Target, an antitoxin Xre/MbcA/ParS-like toxin-binding domain-containing protein from Gammaproteobacteria: MGPSNAQAFLDQLPIPERAFSDPADYIRLVRTGIPGEVVRQAVQLLGHREMFVRLLHTSSANLSRFYRRKALDPVASEEVLDALRLFAEAERVWGSLDTAGTWLNTPVPALAGERPLDLFDTFEGRQWVREVLRKIEFGEFS

Starting antibody Fv: VH: QVQLQESGPGLVKPSQTLSLTCSFSGFSLSKAGVIVGWIRQPSGKGLEWLAHIFGGGGKQYNPSLKSRLTISKDTSKNQVSLKITSVTAADTAVYFCARLHPLQVPFEDWGQGTLVTVSS VL: DIQMTQSTSSLSASVGDRVTITCRASQDIYKFLSWYQQKPGKAVKLLIYYADKLQSGVPSRFSGSGSGTDYTLTISSLQQEDFATYFCLQGDLFSATFGQGTKLEIK

A model of the two together, with the target as the first chain:
């Protein structure tokens, strides 16, 4: 799969086409802020609503307040964008969103028995999941 | 429906390279998360994991044997191969290939095994 | 590295007995433990995965339990066809370690 193959579900979101392939565009988008509509559509496409609640440090009752914002603040924008990129990385490794979603909800020994989705709410947690995915994709010498 | 079958040389002389092939059906290595592994069992002894390979190309080796092992795949032929260099009598064993479940990690489908004897 | 210990190498029992085989890990393995049956001339058969999940097609007299470092396989009423060697396995996507095996013999 090519370097932009992670865009299958990402192309359905209101995110600029080059946001994940051009670092300058990614940084600009974070600084400007993503529309709250991105979160609403991401929850609709991927499910995992409770992960987004934790990611945005909000409550289940208050998540919908994010949906109507013209732009999320830079911190929230970066958290959402990084989580979406990690979903796309998992889709690439596992071959489908369904298989990736199942794995993300399954305790993993390499993550000390944690479910990958339970680690999405911190940058270090997402990095740990990413390291496991890279080992699956490329092995120990990658 | 899922089947794996090992093939190997039967007899190998010391210091030579042992080559094994696992041919399988009912699944494909074209998907990144599909995993095939090799396990061996010396006569009267326990099972020893050797290596496994992911459909995406990732490889993992038993650290105690890593310097002598090479695992590879041919996705179009539904085959996985294992080579063991510089063999000795300690490498005499039944060799199994098996499919590893990617989410809960048991070896769920095994071949019947092939005996390899290292003898001068 | 994780070590798996099956302290009993051989166990004698009679048809109808309840048999328990144990396996101990050197550290927490988060229930990523499976049990296998091996008979001479037959393919190795998966019995139990994720410590306590019964594999499809395996008789319900087989069960697994445990967490942390201590795990057990139980055969509730031993049948003639159950005389075999039983192995535990700990594994993740990056490594696998088998116990030494327990041979279950006719008394």

The site spanned helices and loops. Target Trp94, Trp103 and Ile136 offered hydrophobic surface, mainly to the VH loops and CDR-L3, while VL covered the target loop from Pro107 to Gly113. Binder residues are marked VH or VL and numbered sequentially along each chain. All structures and binding effects were computed, and none was tested experimentally.

Trial 1 logged VL Y30A, and predicted affinity worsened. In CDR-L1, the tyrosine had rested against target Ala112 and Gly113. The variant could not be placed reliably on the target, but a methyl group was probably too small to cover that loop. The starting design remained the incumbent, the best so far.

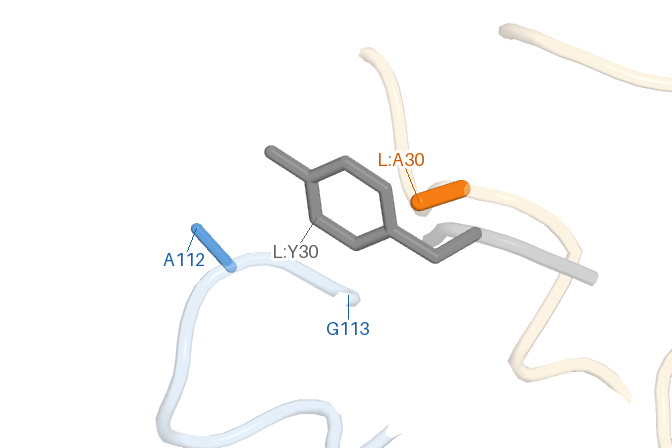
VL Y30A beside target Ala112 and Gly113, with the old side chain gray, the new one orange and the target residues blue. Each close-up shows one of several predicted models, with close polar atoms joined by dashes; the text goes by what most predictions agree on, which may be fewer bonds.

In trial 2, VL L93A lost to the incumbent on predicted affinity. This CDR-L3 leucine had bridged target Trp94 and Ile136. No dependable pose emerged with alanine, which may have left a gap between those hydrophobic side chains.

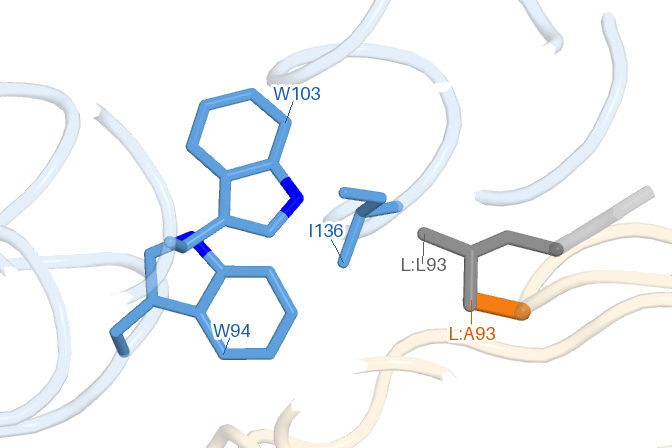
VL L93A with target Trp94, Trp103 and Ile136.

Trial 3 made VH G58Y, and the binder was expected to stick far less tightly. The CDR-H2 glycine had formed a backbone-to-backbone hydrogen bond with target Glu137. A bulky ring may have prevented that close approach, though the variant's placement was too uncertain to show it.

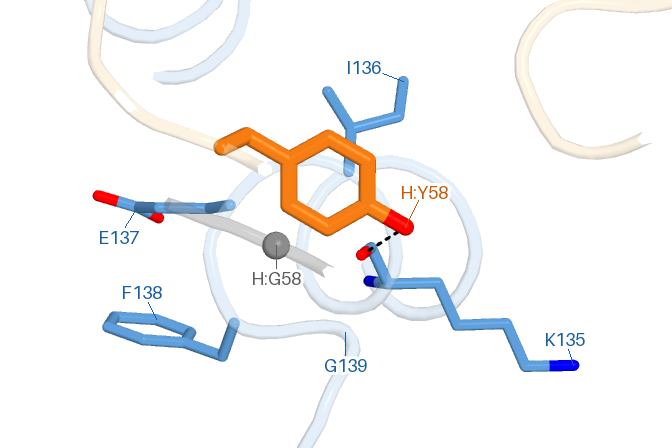
VH G58Y with target Lys135 through Gly139.

Trial 4 logged VH L103I, and predicted affinity held about level. The CDR-H3 leucine had lain against target Thr102 and Trp103, and isoleucine kept both contacts while adding target Thr106. Either aliphatic shape apparently suited this patch, and the incumbent stayed.

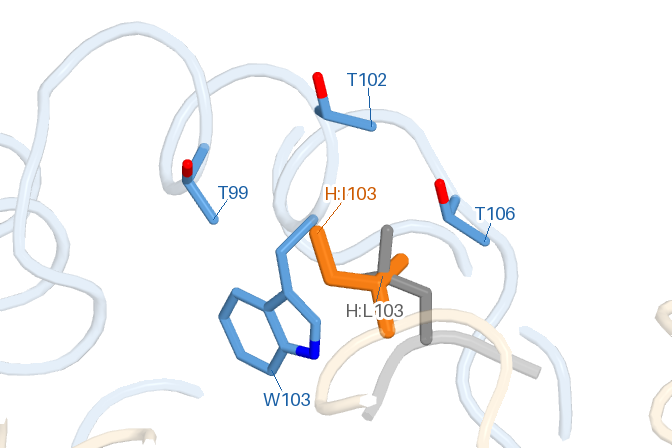
VH L103I with target Thr99, Thr102, Trp103 and Thr106.

In trial 5, VH K59L with VL Y30F roughly tied the incumbent on modelled affinity. In CDR-H2, leucine only grazed target Phe138, Gly139 and Glu140, as lysine had. Phenylalanine kept the tyrosine's contacts with target Ala112 and Gly113, suggesting that the ring mattered more than its hydroxyl. Framework VH Lys66 gained a salt bridge to target Glu140, but there was no net benefit and neither swap was kept.

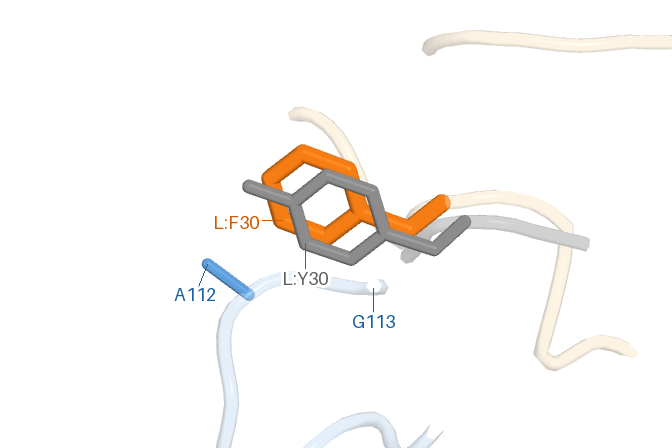
VL Y30F with target Ala112 and Gly113.

Trial 6 paired VH G58Y with VL D92N, making the predicted grip far weaker. The glycine had bonded to the backbone of target Glu137, and the CDR-L3 aspartate had leaned on target Pro109. The variant had no trustworthy pose. Because VH G58Y alone had caused a large drop, the effect of removing the aspartate's charge remained unknown.

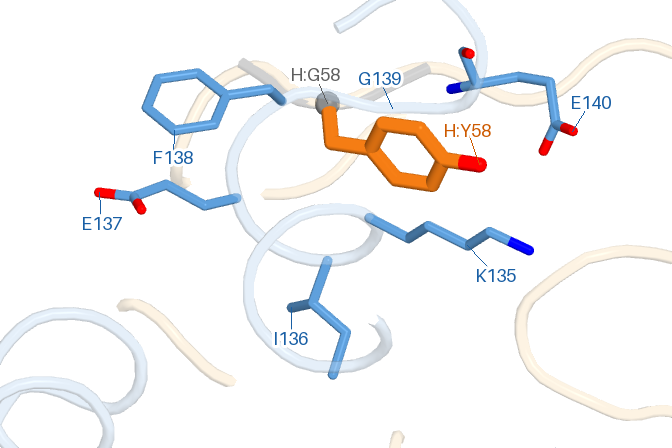
VH G58Y, laid onto the earlier design's pose, with target Lys135 through Glu140.

Trial 7 logged VL F32L, and computed affinity fell. The CDR-L1 phenylalanine had covered target Pro107, Val108 and Pro109. Aromatic faces pack well against proline rings, so leucine was plausibly a poorer match, although its contacts could not be established.

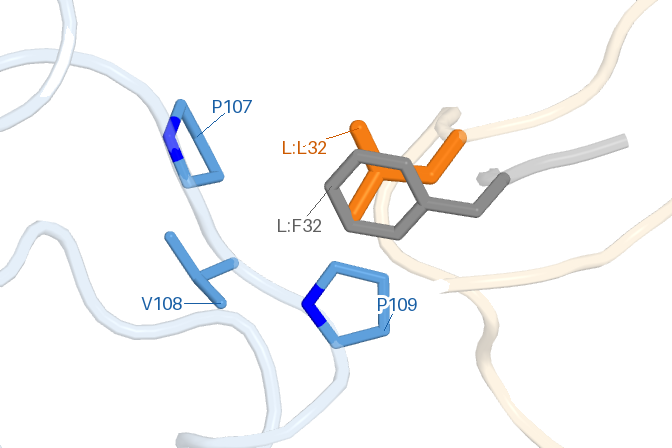
VL F32L with target Pro107, Val108 and Pro109.

In trial 8, VH F54W trailed the incumbent on predicted affinity. The CDR-H2 phenylalanine had pressed against target Ile136. The tryptophan variant gave no convincing binding mode, perhaps because the larger indole did not fit the same space.

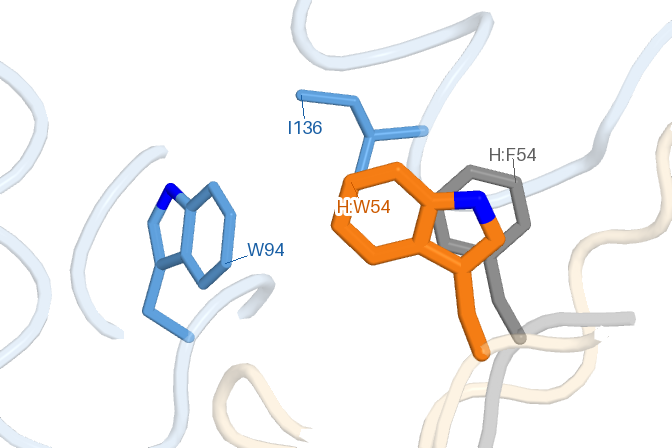
VH F54W with target Trp94 and Ile136.

Trial 9 combined VH F54E with VL Y30F, and the binder was expected to hold far less tightly. The original rings had met target Ile136 and the Ala112–Gly113 loop, respectively, but the new contacts were unresolved. A carboxylate beside hydrophobic Ile136 was the likelier cause, since VL Y30F had been part of a tie earlier, though neither swap was tried alone.

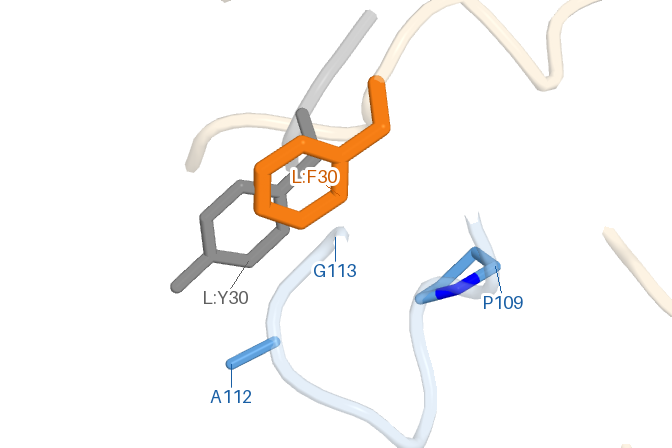
VL Y30F with target Pro109, Ala112 and Gly113.

Trial 10 logged VH Q60F with VH P102F, and predicted affinity improved. In CDR-H2, glutamine had only brushed target Lys135, Gly139 and Glu140, whereas phenylalanine settled against them. In CDR-H3, proline had touched target Trp94, and its replacement also reached Thr99 and Trp103. Both rings plausibly filled loosely packed space, but their contributions could not be separated.

Elsewhere, VH Ala32 gained contact with target Trp94, VH Leu103 reached target Thr106, and the VH Tyr61 backbone hydrogen-bonded to target Glu140. VH Gly58 lost its bond to target Glu137, and VL Phe94 left target Val132. The double swap became the incumbent.

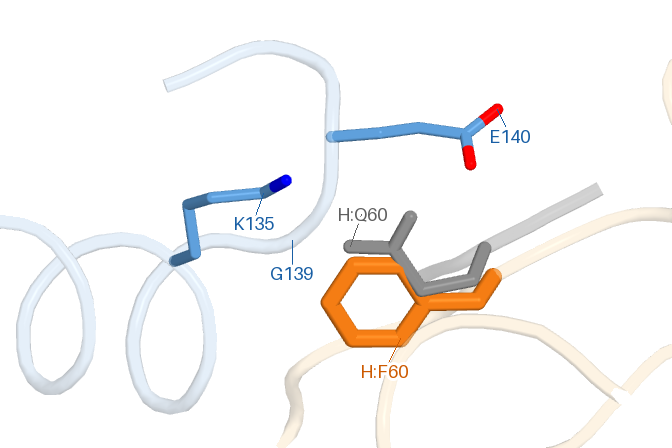
VH Q60F with target Lys135, Gly139 and Glu140.

In trial 11, VH K31T beat that incumbent on predicted affinity. Neither residue made lasting contact with the target from this CDR-H1 position, although neighbouring VH Ala32 shifted from target Trp94 to Thr99. The contacts did not explain the gain. The swap was carried forward.

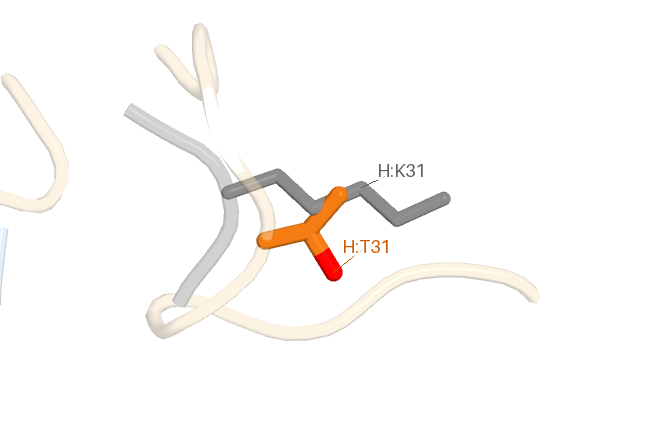
VH K31T, with no target residue close enough to draw.

Trial 12 added VH G33Y, which made the modelled binder stick more tightly. The CDR-H1 glycine had scarcely reached target Trp94 and Thr99, while tyrosine packed against both, and VH Ala32 moved back from target Thr99 to Trp94. The ring probably buried surface that glycine had left open. This variant became the incumbent.

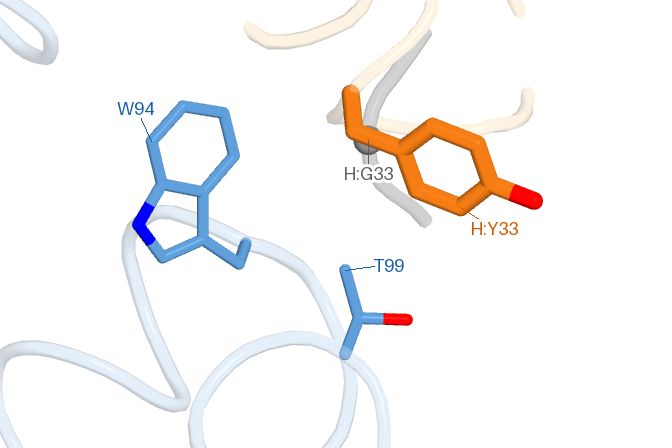
VH G33Y with target Trp94 and Thr99.

Trial 13 logged VH A32L with VH P106Y, and computed affinity rose. In CDR-H1, leucine kept alanine's contact with target Trp94 and extended to Gly95. The CDR-H3 position had no persistent target contact as either proline or tyrosine. The leucine's reach offered one explanation, but an indirect effect on CDR-H3 shape was also possible. Both swaps were kept.

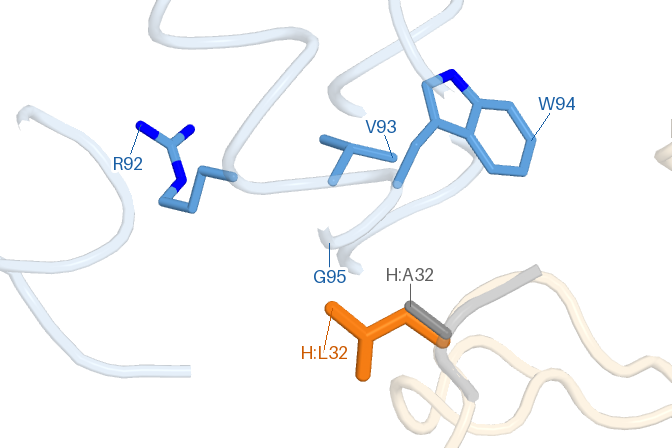
VH A32L with target Arg92, Val93, Trp94 and Gly95.

In trial 14, VH Y33E with VH G58S came out about even with the incumbent on predicted affinity. Glutamate retained the tyrosine's contacts with target Trp94 and Thr99. Serine hydrogen-bonded to the backbone of target Ile136, where glycine had only skimmed Ile136 through Gly139, and VL Phe94 lost contact with target Ala110. The swaps may each have been neutral or may have offset one another. Neither was adopted.

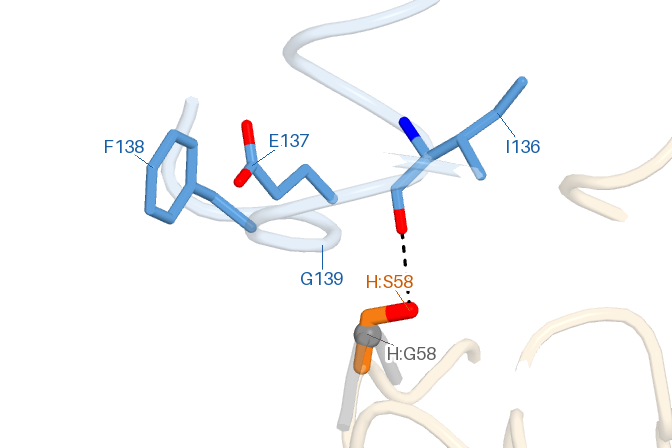
VH G58S with target Ile136, Glu137, Phe138 and Gly139.

The best design came from trial 13 and carried VH K31T, A32L, G33Y, Q60F, P102F and P106Y, with VL unchanged. It was predicted to bind far better than the start, through a confidently modelled interface.

Final sequence: VH: QVQLQESGPGLVKPSQTLSLTCSFSGFSLSTLYVIVGWIRQPSGKGLEWLAHIFGGGGKFYNPSLKSRLTISKDTSKNQVSLKITSVTAADTAVYFCARLHFLQVYFEDWGQGTLVTVSS VL: DIQMTQSTSSLSASVGDRVTITCRASQDIYKFLSWYQQKPGKAVKLLIYYADKLQSGVPSRFSGSGSGTDYTLTISSLQQEDFATYFCLQGDLFSATFGQGTKLEIK

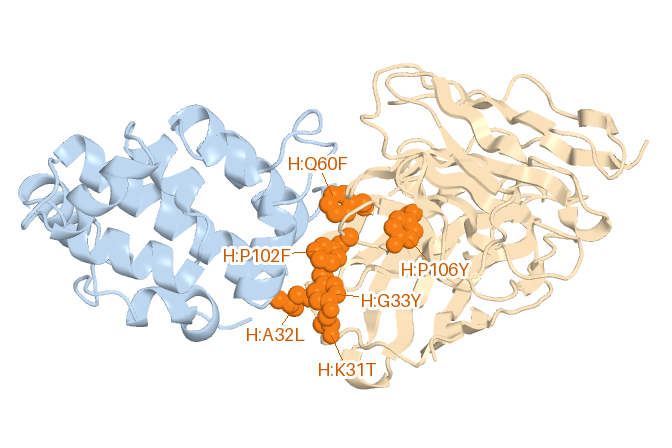
The final complex, with the target pale blue, the binder pale orange and side chains that differ from the start as orange spheres.

The predictions favored fuller packing around target Trp94, Thr99 and Trp103, supplied by VH Leu32, Tyr33 and Phe102, with leucine or isoleucine at VH 103. Of those gains, only VH Tyr33 was isolated, and the paired tie with glutamate left open whether a ring was essential there. Along target Lys135 to Glu140, the favored design used VH Phe60 for packing, while the VH Lys59 and Tyr61 backbones and a VH Lys66 salt bridge held Glu140. Threonine was preferred to lysine at VH 31, for no evident reason.

The models also favored keeping VH Phe54 and VL Leu93 against target Trp94 and Ile136, and aromatic rings at VL 30 and 32 over the target's Pro107–Gly113 loop. They argued against trimming VL 30, 32 or 93, against tryptophan and probably an acid at VH 54, and against bulk at VH 58, where tyrosine was costly and small residues appeared to fit.